# Nanobody design against a PPC domain-containing protein from the FCB group

Target sequence: MYSYKKIGNRFIVSLKNGTEIVKALQHFCKEMNIRSGIIAGIGSIDEIRLRFFNAKTKQYSSQQFQEQMEIANLMGNISTYNKDIYLHIHITLGRSDYSAIAGHLLSATISGTGEFLVEDFDADMMRYYNSELGVNYYDFE

Starting nanobody, numbered sequentially: DVQLQESGGGLVQAGGSLRLSCAASGSTSSIIYMGWWRQAPGKEREFVARISPTGFTSLADSVKGRFTISIDSAENTLALQMNRLKPEDTAVYYCFAFSDDYYWGQGTQVTVSS

Backbone model:
Amino acid sequence: MYSYKKIGNRFIVSLKNGTEIVKALQHFCKEMNIRSGIIAGIGSIDEIRLRFFNAKTKQYSSQQFQEQMEIANLMGNISTYNKDIYLHIHITLGRSDYSAIAGHLLSATISGTGEFLVEDFDADMMRYYNSELGVNYYDFE
Amino acid sequence: DVQLQESGGGLVQAGGSLRLSCAASGSTSSIIYMGWWRQAPGKEREFVARISPTGFTSLADSVKGRFTISIDSAENTLALQMNRLKPEDTAVYYCFAFSDDYYWGQGTQVTVSS
């Protein structure tokens, strides 16, 4: 699903055509024992699921798109929740008419190439569920 | 969980055709797409084709114009029609489904002789 090159505490990760980004990067982080860090990336995709959290209702909505798009940016962080790797990723996508859509990334599948920078902080970063906010968040004390 | 069973592999001469089938069972209502990856000897798996429940398809450049992916909703089966086969198409072909994770079939061997 991927190849990579390690440069210090950073990795350049190439995702193969047909690979789903979130699952592949989660497997990569588990394989490399990366428990905290950041992710950035660009590429091309053609199957996308995005999510939106309504803070007033505490409810999520989601939408699927099936069309070729460009990843204008992908930004995320790496942490743990319940001892598992937790990827929190947002994405901005360019459509063929150059309009953009964006949201919380549930899944996106590479059509062509995907190129990602992963930086390992080499530290524990844990998230906890906050019932008042309805989200998993950082709690540094 | 999704269970996948491939069939239809075999030996064929270059220029020939094969049709692969994949039967899906289990929790199939949440599938985002199904498709095929293949693995040639000594190589990593590579993407071949996928199809969504609404019929949106994507194929690898190496097979466009030669392979066609389809789904038979009445039989809950996935098919890959492979035409104008080349020796480079020789591989184990894996059916897959994606939902909350990847689910894989056992693989079926396709061998294309020159």
């Amino acid at each position: 699903m991927y190849s990579y090159k390690k440069i210090g505490n950073r990795f350049i990760v190439s995702l193969k055509n047909g690979t789903e980004i979130v699952k592949a990067l989660q497997h990569f982080c588990k394989e490399m024992n990366i428990r905290s860090g950041i992710i950035a990336g660009i590429g091309s995709i053609d199957e996308i699921r995005l999510r939106f959290f309504n803070a007033k209702t505490k409810q999520y909505s989601s939408q699927q798109f099936q069309e070729q798009m460009e990843i204008a940016n992908l930004m995320g962080n790496i942490s743990t929740y319940n001892k598992d790797i937790y990827l929190h990723i947002h994405i901005t996508l360019g459509r063929s008419d150059y309009s953009a859509i964006a949201g919380h990334l549930l899944s996106a599948t590479i059509s062509g190439t995907g190129e990602f920078l992963v930086e390992d902080f080499d530290a524990d970063m844990m998230r906890y569920y906050n019932s008042e906010l309805g989200v998993n968040y950082y709690d540094f004390e | 969980d999704v269970q996948l069973q491939e069939s239809g592999g075999g030996l064929v001469q270059a220029g020939g055709s094969l049709r692969l089938s994949c039967a899906a069972s289990g929790s199939t209502s949440s599938i985002i797409y199904m498709g095929w990856w293949r693995q040639a000897p000594g190589k990593e798996r590579e993407f071949v084709a996928r199809i969504s429940p609404t019929g949106f398809t994507s194929l690898a450049d190496s097979v466009k114009g030669r392979f066609t992916i389809s789904i038979d909703s009445a039989e809950n089966t996935l098919a890959l029609q492979m035409n104008r086969l080349k020796p480079e198409d020789t591989a184990v072909y894996y059916c897959f489904a994606f939902s909350d994770d990847y689910y894989w079939g056992q693989g079926t061997q396709v061998t294309v002789s020159s």

All structures and binding outcomes here are computed predictions, not measurements.

## Round 1: I to L at position 32

Introducing L at position 32 is predicted to lower binding. In CDR1, the binder's I32 rests against target E47 and R49, whereas the variant cannot be placed reliably. The side chains are equal in size, so branching may matter. The starting design remains the current lead.

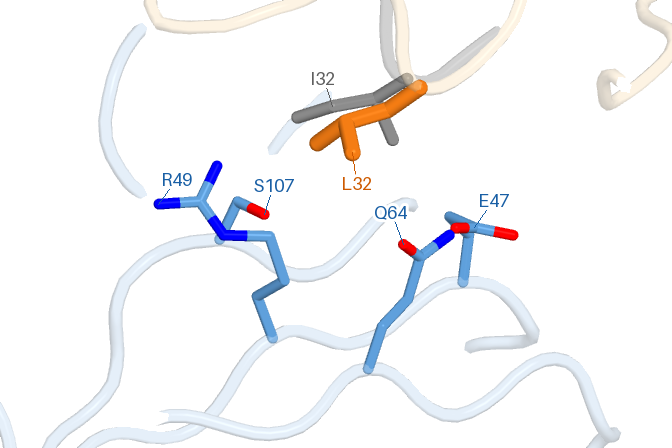
I to L at position 32 near target E47 and R49, with the old side chain gray, the new one orange and target residues blue. These views use one predicted model apiece and draw its polar contacts as dashes; the text goes by what most predictions agree on, which may be fewer bonds.

## Round 2: Y to H at position 33, D to N at position 101

Think of this pair as a predicted downgrade to binding. Binder Y33 touches target E47 and hydrogen-bonds to T109, while D101 in CDR3 meets target K23. The variant's contacts are uncertain, but a shorter ring or lost charge could be responsible. Neither swap is kept.

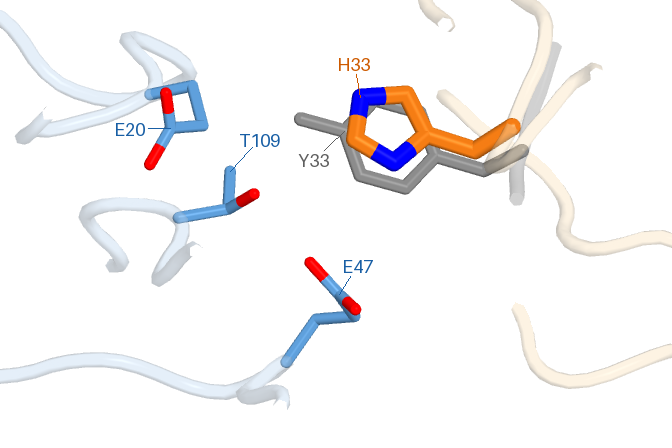
Y to H at position 33 near target E20, E47 and T109.

## Round 3: Y to W at position 33, D to L at position 100

By the model's reckoning, this variant binds more weakly than the current lead, and it is dropped. Tryptophan lacks the hydroxyl that probably links binder Y33 to target T109, and leucine replaces a CDR3 acid that grazes target K23. Without a dependable structure, either is suspect.

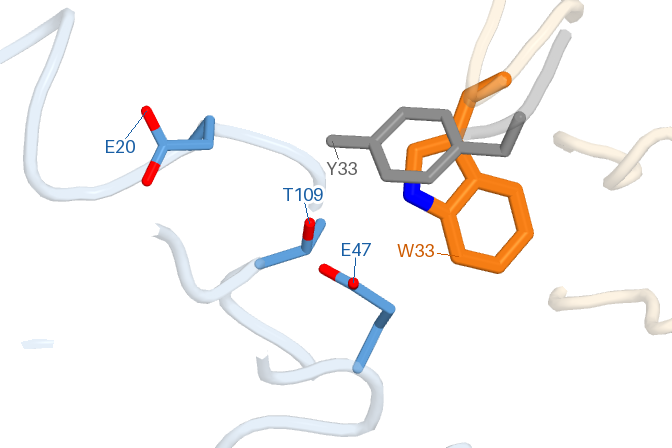
Y to W at position 33 near target E20, E47 and T109.

## Round 4: Y to Q at position 33, R to G at position 50

These swaps compromise predicted affinity and are set aside. They remove the binder's Y33 ring and the salt bridge from R50 in CDR2 to target D46. Both original residues touch target T109, so that patch plausibly loses its support.

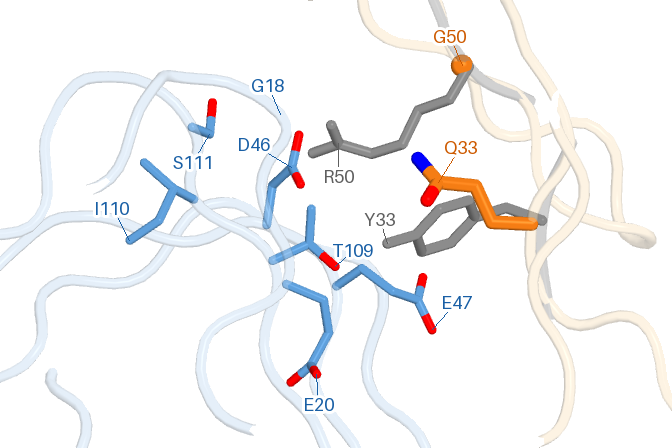
Y to Q at position 33 and R to G at position 50, overlaid on the earlier pose near target D46, E47 and T109.

## Round 5: F to G at position 98

Introducing G at position 98 is expected to lower binding, so F stays. The binder's F98 ring lies against target E20. Glycine probably leaves a gap and loosens CDR3, though no clear binding mode emerges to confirm this.

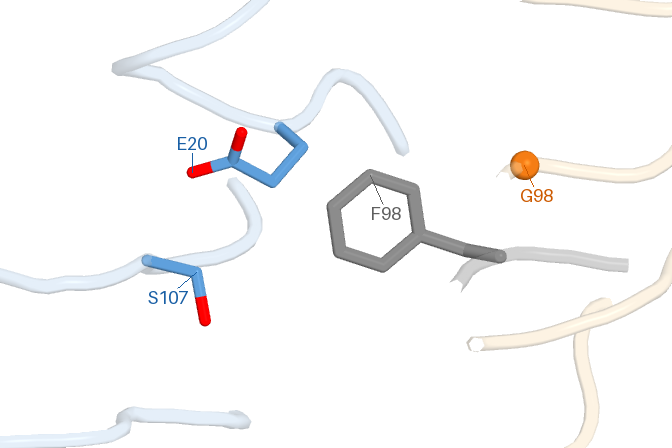
F to G at position 98 near target E20 and S107.

## Round 6: S to G at position 58

This swap counts as a downgrade to modelled binding and is discarded. Binder S58 in CDR2 hydrogen-bonds to target D46. Glycine removes the hydroxyl and frees the backbone; added flexibility may be the cost, but the new contacts are unresolved.

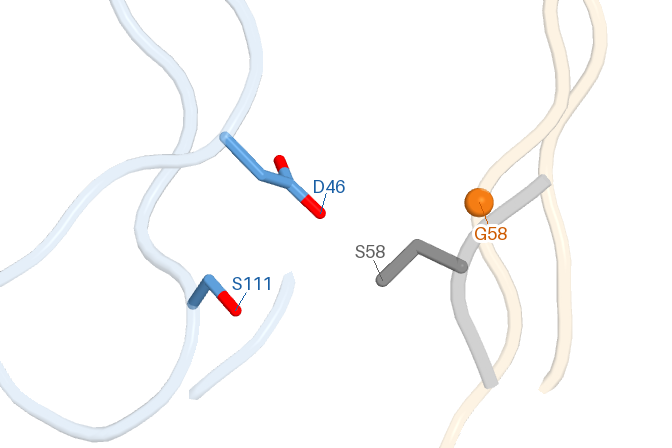
S to G at position 58 near target D46 and S111.

## Round 7: F to N at position 56, D to E at position 101

The model rates this variant a weaker binder, so the current lead stands. Binder F56 in CDR2 covers target D46 and Q66, and asparagine offers less surface. The longer acid may also fit poorly beside target K23; the effects cannot be separated.

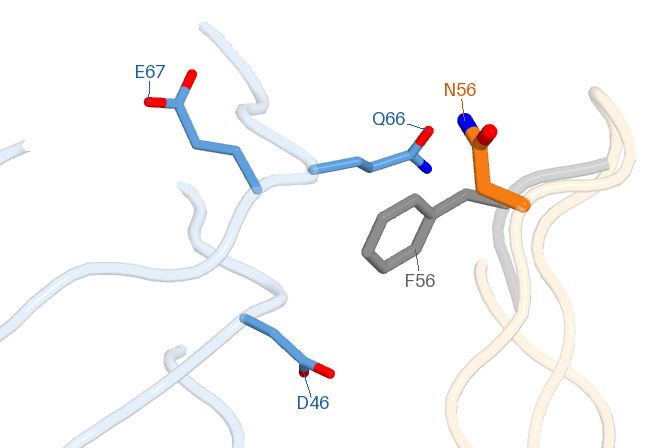
F to N at position 56, overlaid on the earlier pose near target D46 and Q66.

## Round 8: R to Y at position 50, S to T at position 58

The pair reduces computed affinity and is not kept. Binder R50 and S58 both engage target D46. Tyrosine cannot form the salt bridge, and threonine adds a methyl group that may crowd the site, although the variant's placement is uncertain.

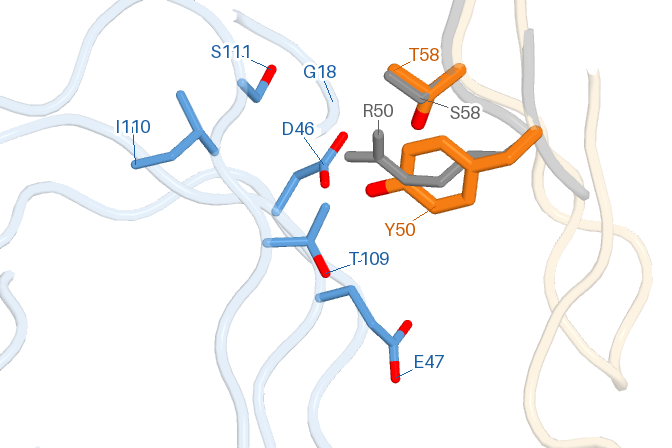
R to Y at position 50 and S to T at position 58, overlaid on the earlier pose near target D46 and T109.

## Round 9: F to W at position 56, S to P at position 58

Introducing these swaps is predicted to raise binding, and the variant becomes the current lead. Binder W56 lies against target Q66, giving up the old ring's contact with D46, while binder P58 only brushes D46 where serine made a hydrogen bond. Binder R50 gains a salt bridge to target E47, and binder Y33 loses its packing against target T109. A broader ring, a stiffer backbone or the new bridge could explain the gain; neither swap earns sole credit.

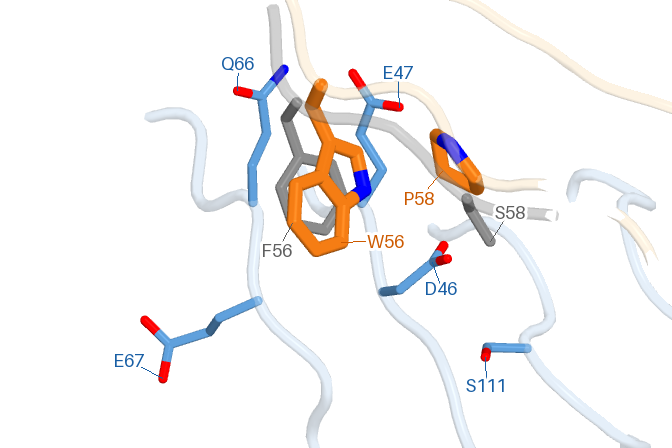
F to W at position 56 and S to P at position 58 near target D46, E47 and Q66.

## Round 10: W to F at position 56, P to N at position 58

Think of this pair as a large predicted downgrade to binding. It shrinks the ring facing target Q66 and releases proline's backbone restraint, and no reliable complex results. Either loss may matter, so the binder retains W56 and P58.

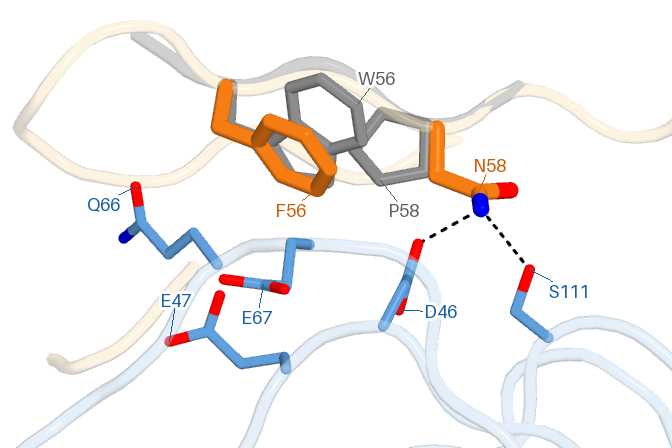
W to F at position 56 and P to N at position 58 near target D46 and Q66.

## Round 11: R to K at position 50

By the model's reckoning, the lysine variant binds far more weakly than the current lead. Binder R50 bridges target D46 and E47 and leans on T109. Lysine preserves the charge, suggesting that arginine's reach and broad guanidinium group matter. R50 stays.

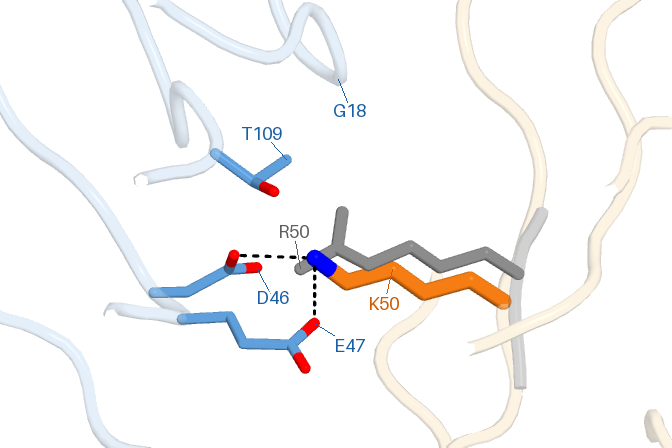
R to K at position 50 near target D46, E47 and T109.

## Round 12: S to V at position 52, Y to F at position 102

These swaps boost predicted affinity, and both enter the current lead. In CDR3, F102 gives up tyrosine's hydrogen bond to the target E20 backbone, keeps target M1, E20 and K23, and adds the helix residues A24 and H27. Binder W37 and F96 now reach target M1, and binder F98 reaches target S107.

In CDR2, V52 loses serine's hydrogen bond to target Q66, and binder R50 loses its bridge to target E47. The wider packing plausibly outweighs these polar losses.

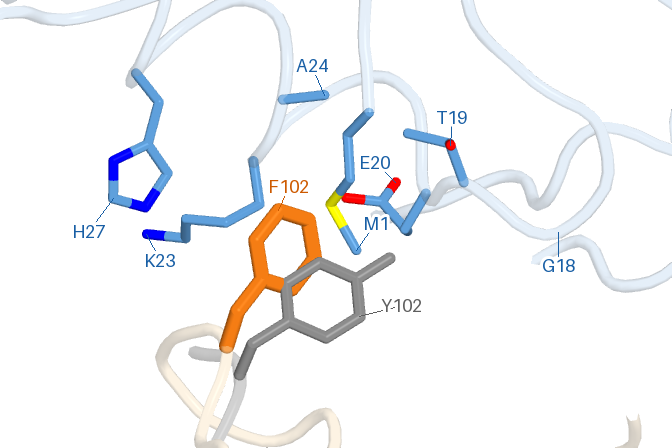
Y to F at position 102 near target M1, E20, K23, A24 and H27.

## Round 13: V to S at position 52

Restoring S at position 52 is expected to raise binding, and it is carried forward. Valine merely skims target E47 and Q66; serine recovers the Q66 hydrogen bond, and binder R50 again bridges to target E47. The current lead now differs from the round 9 design only by F102, which isolates that swap as a predicted benefit.

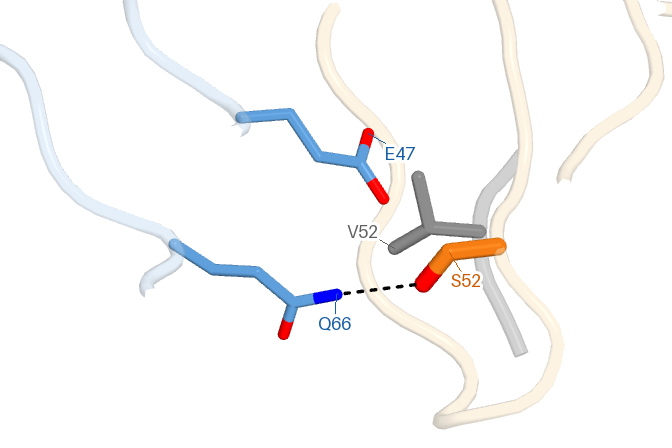
V to S at position 52 near target E47 and Q66.

## Round 14: T to N at position 54

This swap is an upgrade to modelled binding and joins the current lead. Both residues hydrogen-bond from CDR2 to target Q66, but with N54, binder S52 also bonds to target E47. The benefit may therefore come from a small adjustment of the loop.

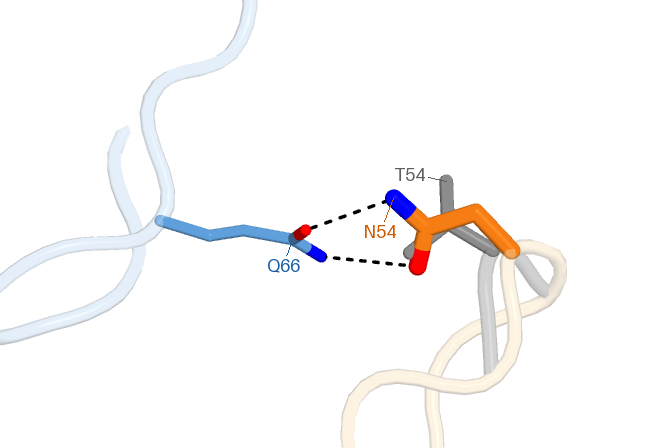
T to N at position 54 near target Q66.

## Round 15: P to M at position 58, F to S at position 98

The model judges this variant a far weaker binder, and it is dropped. Serine removes the binder ring that meets target E20 and S107, echoing round 5. Methionine may also loosen CDR2 near target D46, so the blame cannot be assigned.

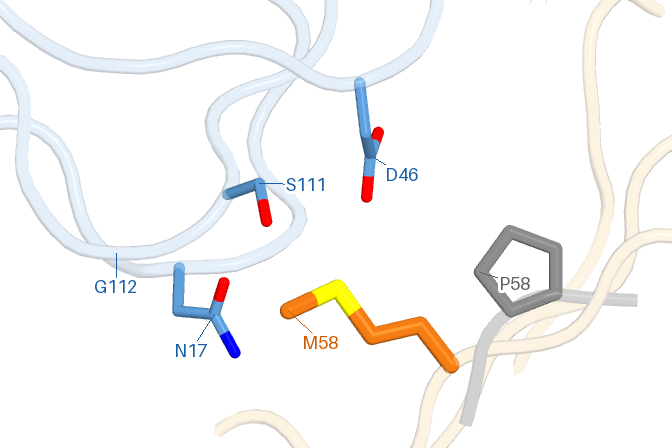
P to M at position 58 near target N17, D46 and S111.

## Round 16: D to N at position 100, D to L at position 101

The pair sharply compromises predicted affinity, so both aspartates stay. Binder D100 makes a backbone hydrogen bond with target K23, and binder D101 hydrogen-bonds to target H27. Leucine's side chain cannot hydrogen-bond, and removing both charges may weaken attraction to this helix.

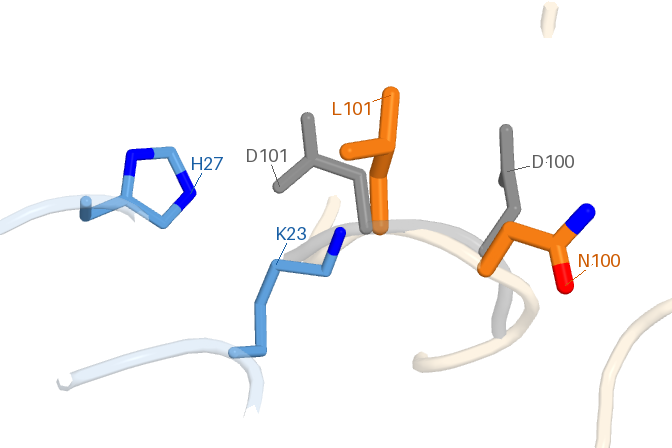
D to N at position 100 and D to L at position 101, overlaid on the earlier pose near target K23 and H27.

## Round 17: F to S at position 102

Introducing S at position 102 is predicted to lower binding greatly, and F is retained. The variant has no trustworthy placement. A small polar side chain probably cannot fill the space among target M1, E20, K23, A24 and H27.

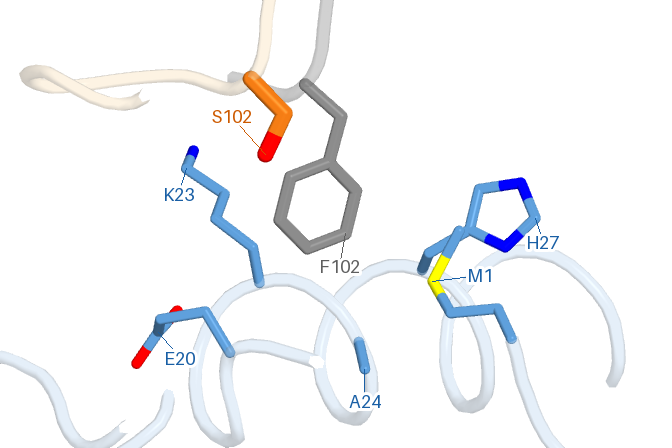
F to S at position 102 near target M1, E20, K23, A24 and H27.

## The final design and what this target wants

The best design comes from round 14 and is predicted to bind far better than the start. It carries T to N at position 54, F to W at position 56, S to P at position 58 and Y to F at position 102.

Final sequence: DVQLQESGGGLVQAGGSLRLSCAASGSTSSIIYMGWWRQAPGKEREFVARISPNGWTPLADSVKGRFTISIDSAENTLALQMNRLKPEDTAVYYCFAFSDDFYWGQGTQVTVSS

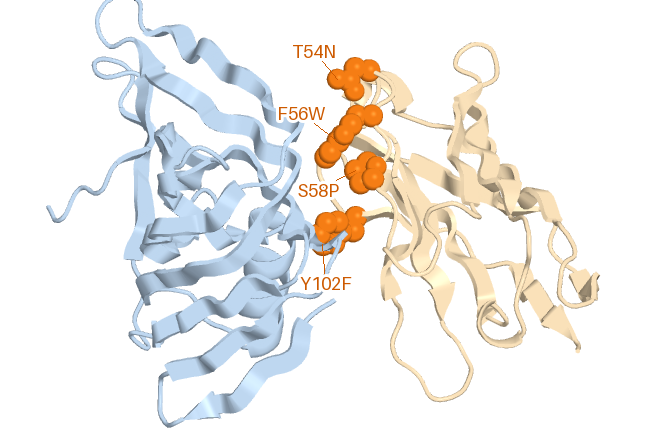
The final complex, with the target pale blue, the binder pale orange and side chains that differ from the start as orange spheres.

Around target D46, E47 and Q66, the predictions favor a polar CDR2 network: R50 for salt bridges, with S52 and N54 for hydrogen bonds. Binder W56 and P58 are favored as a pair. In CDR1, I32 supplies packing against target R49, and Y33 a hydrogen bond to target T109.

Across target M1, E20 and the adjoining helix, they favor aromatic rings at binder positions 98 and 102, with the acidic D100 and D101 beside target K23 and H27. The framework adds contacts that no swap tests: binder W37, F47 and W104 cover target M1 and N17 to T19, and binder E44 pairs with target K16.

Taken singly, the binder residues the predictions disfavor are L32, K50, V52, G58, G98 and S102. Replacing Y33, D100 or D101 also fares poorly, but only in combined swaps, so those warnings are less certain.